# Mutating a nanobody against a YdaS/YdaT antitoxin

The surface this nanobody covers runs across helices and loops of a YdaS/YdaT antitoxin from Comamonadaceae, mixing tryptophan and aliphatic side chains with charged ones. Every structure here, and every gain, loss or tie, is a computational estimate rather than a measurement.

Target sequence: MTTATTEDDKASMKDVAIKAIKLLGGPVEAQRKVQAPTYQSVQSWASNGVPPRYCIRVSELTGIRLDELRPNDWDRYWIAPSAAQPKEASNV

Starting nanobody: QVQLVESGGGLVQAGGSLRLSCAASGFTFIIQIMAWYRQAPGKEREWVAAIAMYSGSAKYADSVKGRFTISRDNAKNTVYLQMNSLKPEDTAVYYCYVLSARQYWGQGTQVTVSA

The two are predicted to dock like this:
């Protein structure tokens, strides 16, 4: 048996996305609460995880942490490495 | 009132060690991620290391991997950066970063590594 891999993180991310959708009241209610384009896009979170752009709002509404929502890449979108411009007070 | 208090910077000879601290207070939403960035004179600010505060999972820039260690104390909402085997190119102002519901930046602490 090999060590934990991206597959384990991806499976956890899917389970957490399903939990998030349930806590938000199902796909239609989740769509409304996070202003997603369609409820079908929210349904896709069960296969793909919660997209980074919705993670902060989902975290606020459900209490689920960002590193639970995206265990493999939580460092990428909100503490972005060299490509990002994490400027100044504008991000306060 | 949100506050980030950085400490531990200073002057050290190459090969030496320093430990930076950043204590966060005044947050009403949980602190999810803490990180360190640095900015050397004439260069862009760059990410150094980050830690997910609950799980303790840590990630590092390639340039510091194996030399720097980020750790946290959740009871104190404090993150640490242990910097070993310091090089002159590590000279920079080091900034604490906190992600809660929003992003917050510290004022910075100077680290100077002399040859």
């Amino acid at each position: 048996m090999t060590t934990a891999t991206t597959e384990d993180d991806k499976a956890s991310m899917k389970d957490v996305a399903i939990k998030a959708i349930k806590l938000l009241g199902g796909p239609v209610e989740a769509q409304r609460k996070v202003q997603a384009p369609t409820y079908q896009s929210v349904q896709s979170w069960a296969s793909n995880g919660v997209p980074p752009r919705y993670c902060i709002r989902v975290s606020e509404l459900t209490g689920i942490r960002l590193d639970e929502l995206r265990p493999n890449d939580w460092d990428r979108y909100w503490i972005a490495p060299s490509a990002a411009q994490p400027k100044e007070a504008s991000n306060v | 009132q949100v506050q980030l208090v950085e400490s531990g910077g200073g002057l050290v000879q190459a090969g030496g060690s320093l430990r930076l601290s950043c204590a966060a207070s005044g947050f009403t939403f949980i602190i999810q991620i803490m990180a360190w960035y640095r900015q050397a004179p004439g260069k862009e600010r760059e990410w150094v290391a980050a830690i997910a505060m609950y799980s303790g999972s840590a990630k590092y820039a390639d340039s510091v991997k194996g030399r720097f260690t980020i750790s946290r104390d959740n009871a104190k909402n404090t993150v640490y950066l242990q910097m070993n085997s310091l090089k002159p190119e590590d000279t920079a102002v080091y900034y604490c970063y906190v992600l809660s519901a929003r992003q917050y930046w510290g004022q910075g602490t100077q680290v100077t590594v002399s040859a």

Numbering is sequential along each chain, with no antibody scheme applied. At the start, CDR1 meets target S59, E60 and L66, CDR2 lies along target R65, D67 and W74, and CDR3 reaches target L66, W78 and I79. Mutations are always in the binder, and each candidate is compared with the parent sequence, meaning the best design so far.

## F29->Y/Y97->S/Y104->V

Predicted binding after F29->Y/Y97->S/Y104->V is on par with the parent sequence, which stays. In the parent, binder F29 rests on target E60, Y97 hydrogen-bonds to the target W78 backbone and leans on I79, and Y104 has no consistent partner. The candidate cannot be placed reliably, so the tie hardly shows that these contacts are dispensable.

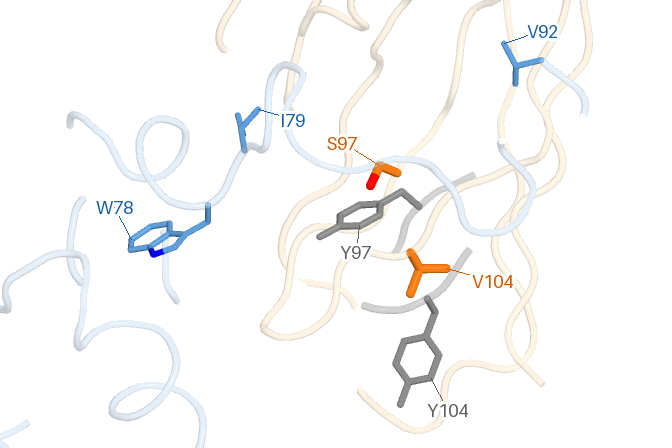
Y97->S/Y104->V near target W78, I79 and V92, with old side chains gray, new ones orange and target residues blue. Dashes in these pictures mark polar contacts in a single prediction; some don't hold up in repeat predictions, and the text doesn't count them.

## R102->E

For R102->E, computed affinity increases. The CDR3 arginine has no regular partner, whereas glutamate forms a salt bridge with target K87. Putting a negative charge near a lysine plausibly helps, though the binder also shifts and its L4 picks up target A89. E102 is carried forward.

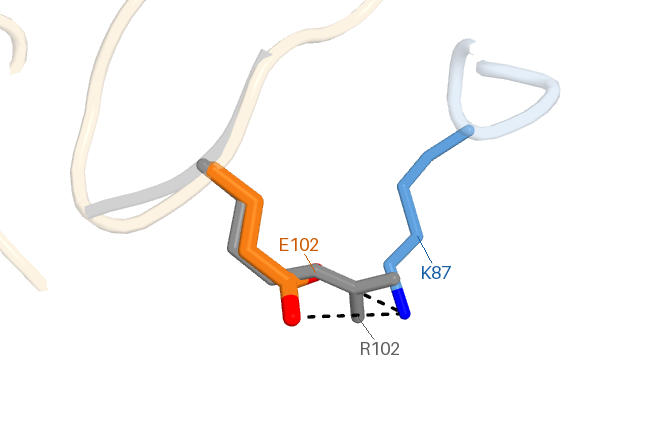
R102->E beside target K87, with the old binder laid onto the new pose.

## S55->N

If I had to sum up the prediction for S55->N in a word, it'd be worse. This CDR2 serine hydrogen-bonds to target D67. Asparagine's longer amide may not suit that geometry, but there is no dependable pose to check.

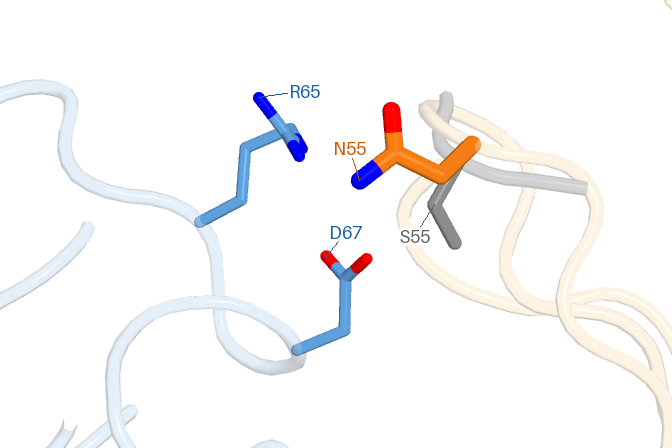
S55->N near target R65 and D67, laid onto the earlier design's pose.

## Y104->F

With Y104->F in place, predicted binding stays level. The CDR3 tyrosine only grazes target K87, and phenylalanine holds no lasting contact, so the hydroxyl seems to matter little. A few new contacts elsewhere bring no net gain, and Y104 stays.

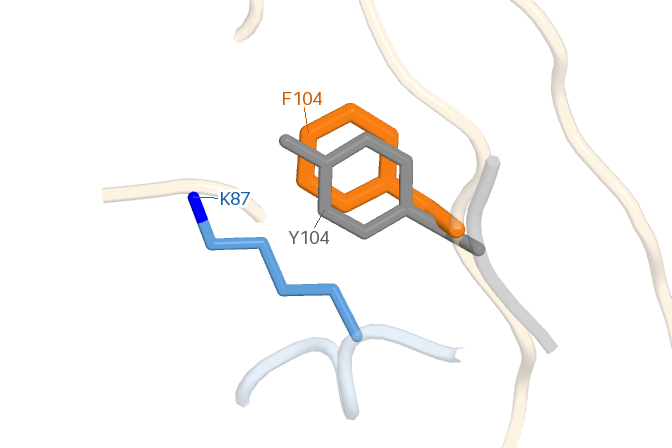
Y104->F near target K87.

## F29->Y/A52->W/L99->I

Swapped into the parent sequence, F29->Y/A52->W/L99->I severely impairs modelled binding. Binder A52 sits against target D67 and W74, L99 against L66 and W78, and F29 against E60. I suspect tryptophan crowds the space that alanine occupies, but three simultaneous changes and an uncertain pose leave the cause open.

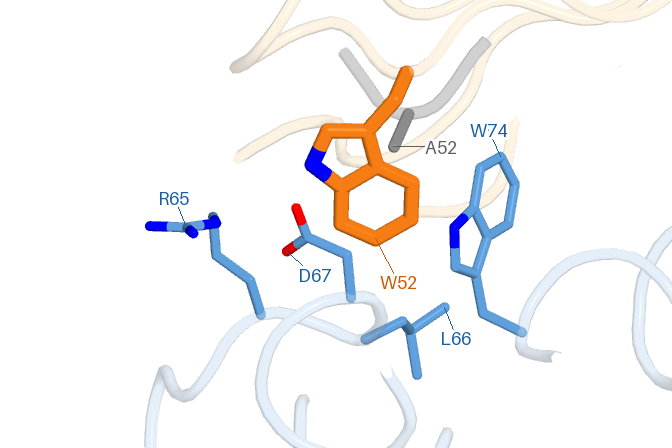
A52->W among target R65, L66, D67 and W74.

## Y54->P

The Y54->P variant is expected to bind more weakly than the parent sequence. The CDR2 tyrosine lies against target R65, and no reliable pose emerges with proline. Besides removing the aromatic ring, proline restricts the backbone and lacks an amide hydrogen, which could disturb the loop.

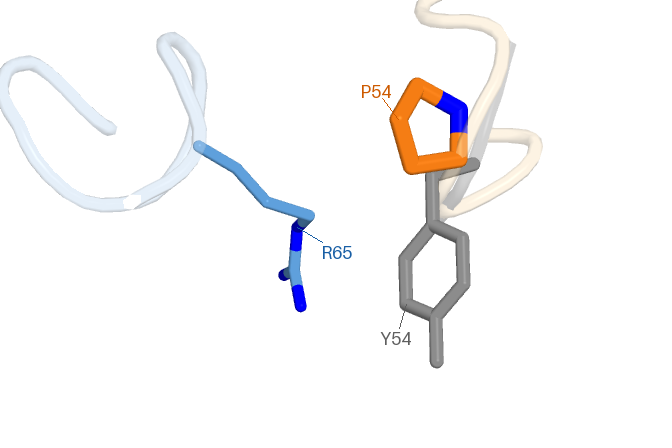
Y54->P beside target R65.

## Q103->R

Predicted binding after Q103->R matches the parent sequence, so glutamine stays. In CDR3, it brushes target A80, A84, P86 and K87, while arginine brushes Y77 and W78. Neither engages firmly, and small rearrangements around binder I33 and Y37 add no advantage.

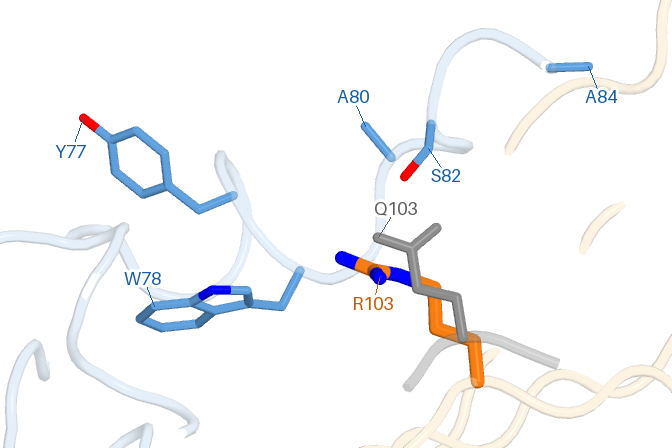
Q103->R near target Y77, W78, A80, S82 and A84.

## I51->K

For I51->K, computed affinity decreases. This CDR2 isoleucine hardly reaches target W74, so lost contact explains little, and the candidate's pose is uncertain. The position usually faces a nanobody's core, where a charge could unsettle the loop's support.

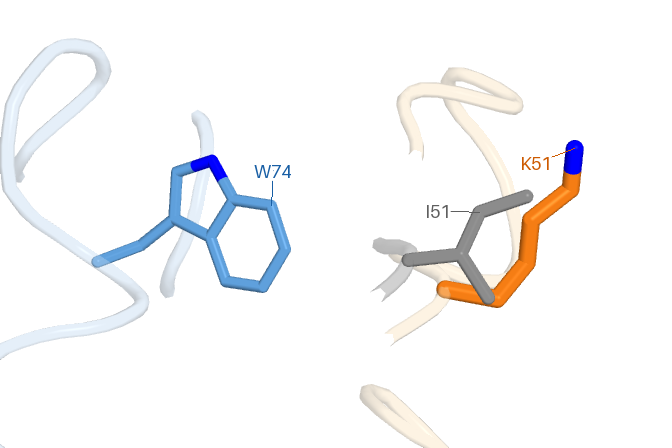
I51->K near target W74.

## I30->L/S57->A/Y104->G

The short verdict on I30->L/S57->A/Y104->G is a much worse prediction. Binder I30 rests against target R65, while S57 and Y104 only skim target W74 and K87. Glycine might loosen CDR3, but without a trustworthy pose or separate tests I can't blame any one mutation.

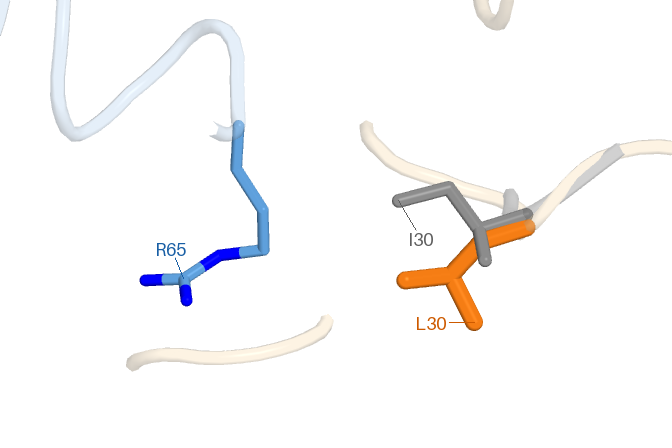
I30->L beside target R65, laid onto the earlier design's pose.

## Y54->G

With Y54->G in place, predicted binding rises. The contacts don't explain it: tyrosine's packing against target R65 gives way to faint contact with R65 and D67, and binder L4 loses target A89. Given the proline result, backbone freedom may matter more here than a ring. G54 joins the parent sequence.

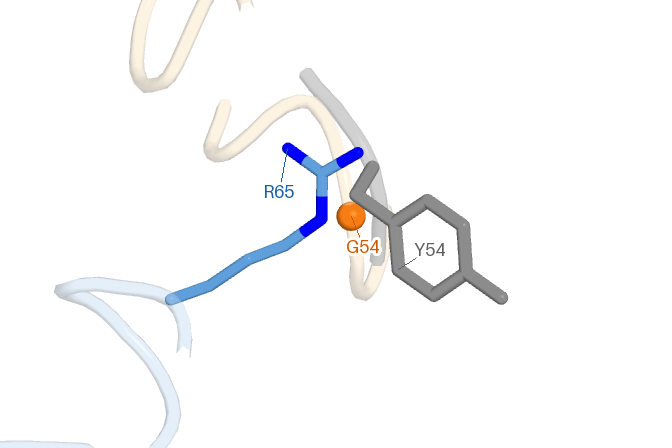
Y54->G beside target R65.

## L99->F

Introduced into the parent sequence, L99->F boosts modelled binding. By now the CDR3 leucine contacts only target W78, whereas phenylalanine spans I56, L66 and W78. The larger ring probably fills this hydrophobic patch better. Binder I33 also gains target W78, W47 a backbone hydrogen bond to S82, and K59 a salt bridge to D75, although A50 loses I79. F99 is kept.

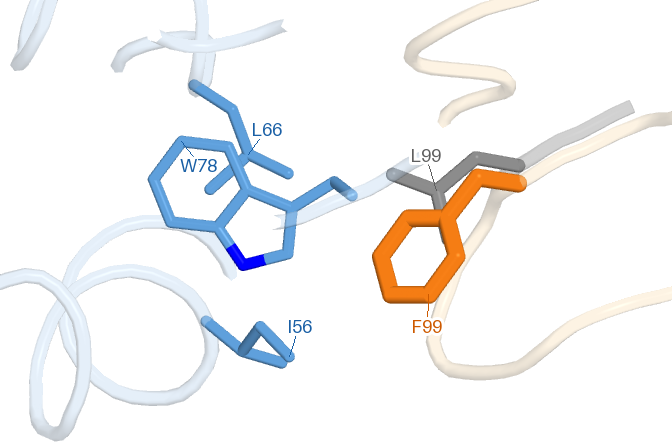
L99->F against target I56, L66 and W78.

## A52->G

The A52->G variant is expected to bind far more weakly than the parent sequence. Without the methyl group, snug packing on target D67 and W74 fades to a graze. Binder M53 and G54 gain backbone hydrogen bonds to D67, but S55 loses its own, and I30 and I31 let go of target R65. The cost may lie in this wider rearrangement.

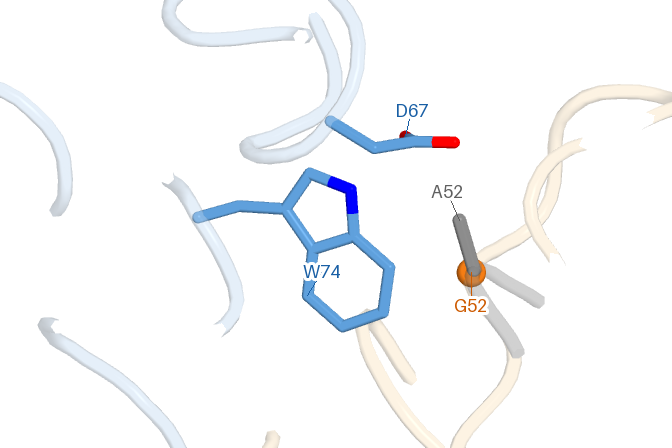
A52->G beside target D67 and W74.

## F29->S/A52->G/S55->T

Predicted binding after F29->S/A52->G/S55->T beats the parent sequence, and all three are carried forward. Binder position 29 now has no stable contact with either side chain, and G52 again only grazes target D67 and W74. T55 preserves serine's backbone and side-chain hydrogen bonds to D67 and adds packing on D67 and E68, while G54 gains a backbone bond to D67.

Since A52->G alone fares badly, its effect depends on the accompanying changes. Threonine's extra methyl may steady the loop, but nothing separates its contribution from that of S29.

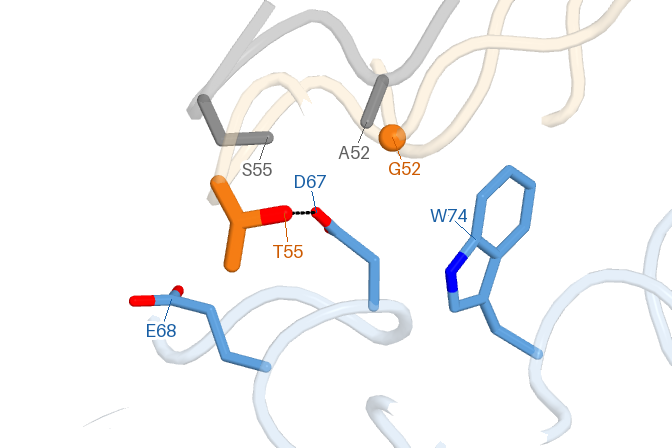
S55->T/A52->G near target D67, E68 and W74.

## E102->Y

For E102->Y, computed affinity is about unchanged. Binder E102 no longer holds its earlier salt bridge to target K87, and tyrosine finds no steady partner either. Glutamate stays.

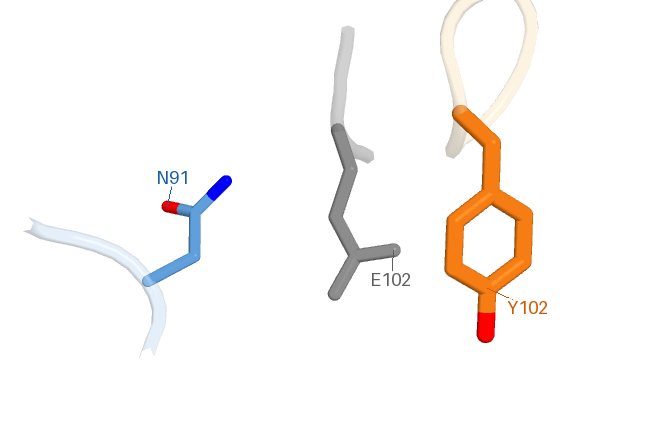
E102->Y near target N91.

## E102->H

In a word, the prediction for E102->H is neutral. Like glutamate, histidine makes no persistent target contact, suggesting that this position has become tolerant in the current pose. The parent sequence is unchanged.

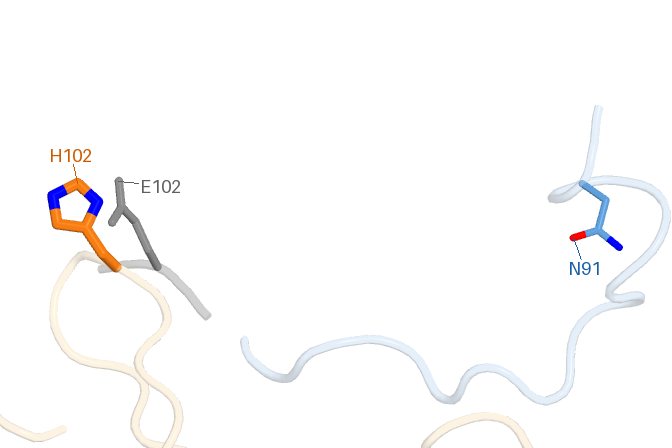
E102->H near target N91.

## I30->L/S57->T/F99->H

With I30->L/S57->T/F99->H in place, predicted binding falls. Binder L30 keeps isoleucine's contacts with target G63 and R65, and T57, like serine, just brushes W74. H99 retains target W78 but loses I56 and L66. Elsewhere, binder Y97 gains a hydrogen bond to the target A80 backbone and W47 loses its bond to S82. A polar ring in a hydrophobic patch is the likeliest problem, though it isn't tested alone.

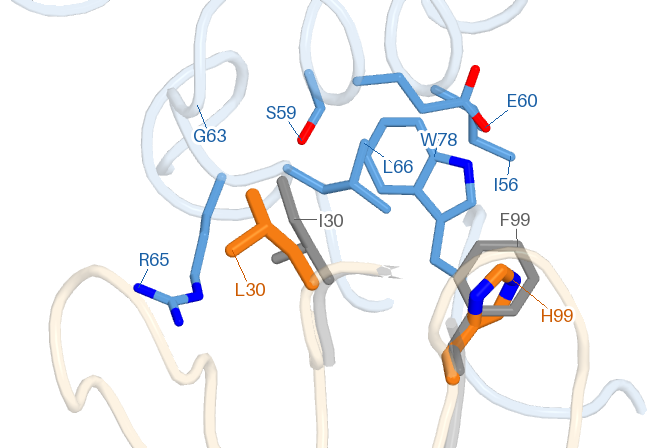
I30->L/F99->H near target I56, S59, E60, G63, R65, L66 and W78.

## F99->P

Placed in the parent sequence, F99->P sharply reduces modelled binding. Proline contacts target W78 and I79 but gives up I56 and L66. The pose shifts, with binder Y37 moving its hydrogen bond from the target A80 backbone to that of I79, and W47 losing target S82. Proline is presumably too short for the patch and may also distort CDR3.

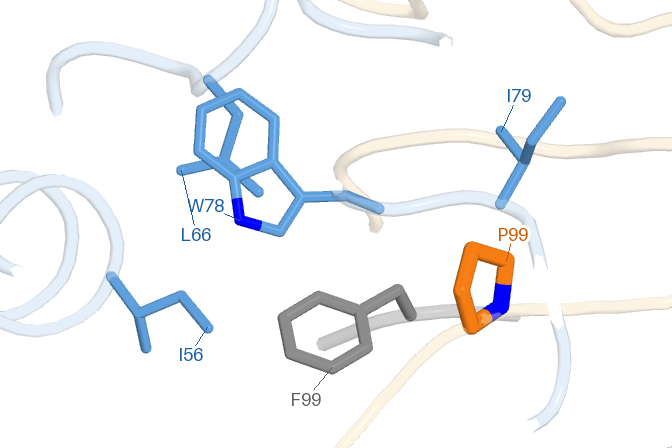
F99->P among target I56, L66, W78 and I79.

## G54->S

The G54->S variant is expected to bind about as well as the parent sequence. Serine keeps glycine's backbone hydrogen bond to target D67, adds packing on R65 and E68, and hydrogen-bonds to E68. Those extras may be offset by lost backbone freedom, and G54 stays.

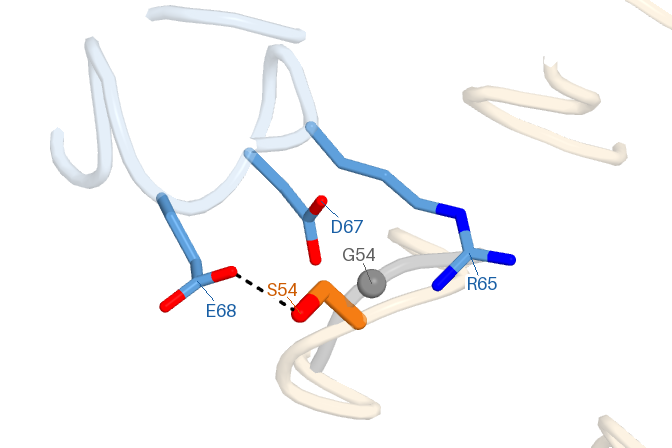
G54->S beside target R65, D67 and E68.

## The resulting design and what this target wants

The best design carries F29->S/A52->G/Y54->G/S55->T/L99->F/R102->E. It is predicted to bind far better than the starting nanobody, with a confidently modelled interface.

Best sequence: QVQLVESGGGLVQAGGSLRLSCAASGFTSIIQIMAWYRQAPGKEREWVAAIGMGTGSAKYADSVKGRFTISRDNAKNTVYLQMNSLKPEDTAVYYCYVFSAEQYWGQGTQVTVSA

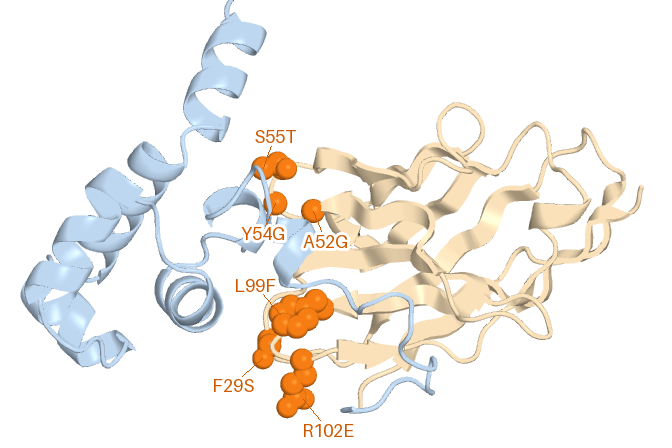
The whole complex, with the target pale blue, the binder pale orange and side chains that differ from the start as orange spheres.

The predictions favor a large hydrophobic ring at binder position 99, covering target I56, L66 and W78. Along target D67 and E68, they favor a compact CDR2, with glycine or serine at 54 and a short hydroxyl side chain at 55. Glycine at 52 is favored only in the company of S29 and T55.

Several unchanged residues also carry the modelled interface. Binder I30, I31 and Q32 hold the target's S59 to L66 stretch through packing and hydrogen bonds. Nonpolar I33 and A50 cover target W74, and positive K59 pairs with target D75. The aromatic binder residues Y37, W47, Y97 and W105 line target W78 to S82, and binder Q39 hydrogen-bonds to target Q85.

The predictions argue against proline at binder 54 or 99, lysine at 51, asparagine at 55 and glycine alone at 52. Tryptophan at 52, histidine at 99 and glycine at 104 are suspect, but only from combined mutations. Position 102 tolerates glutamate, tyrosine or histidine in the later pose, and single swaps at 103 and 104 bring no predicted gain.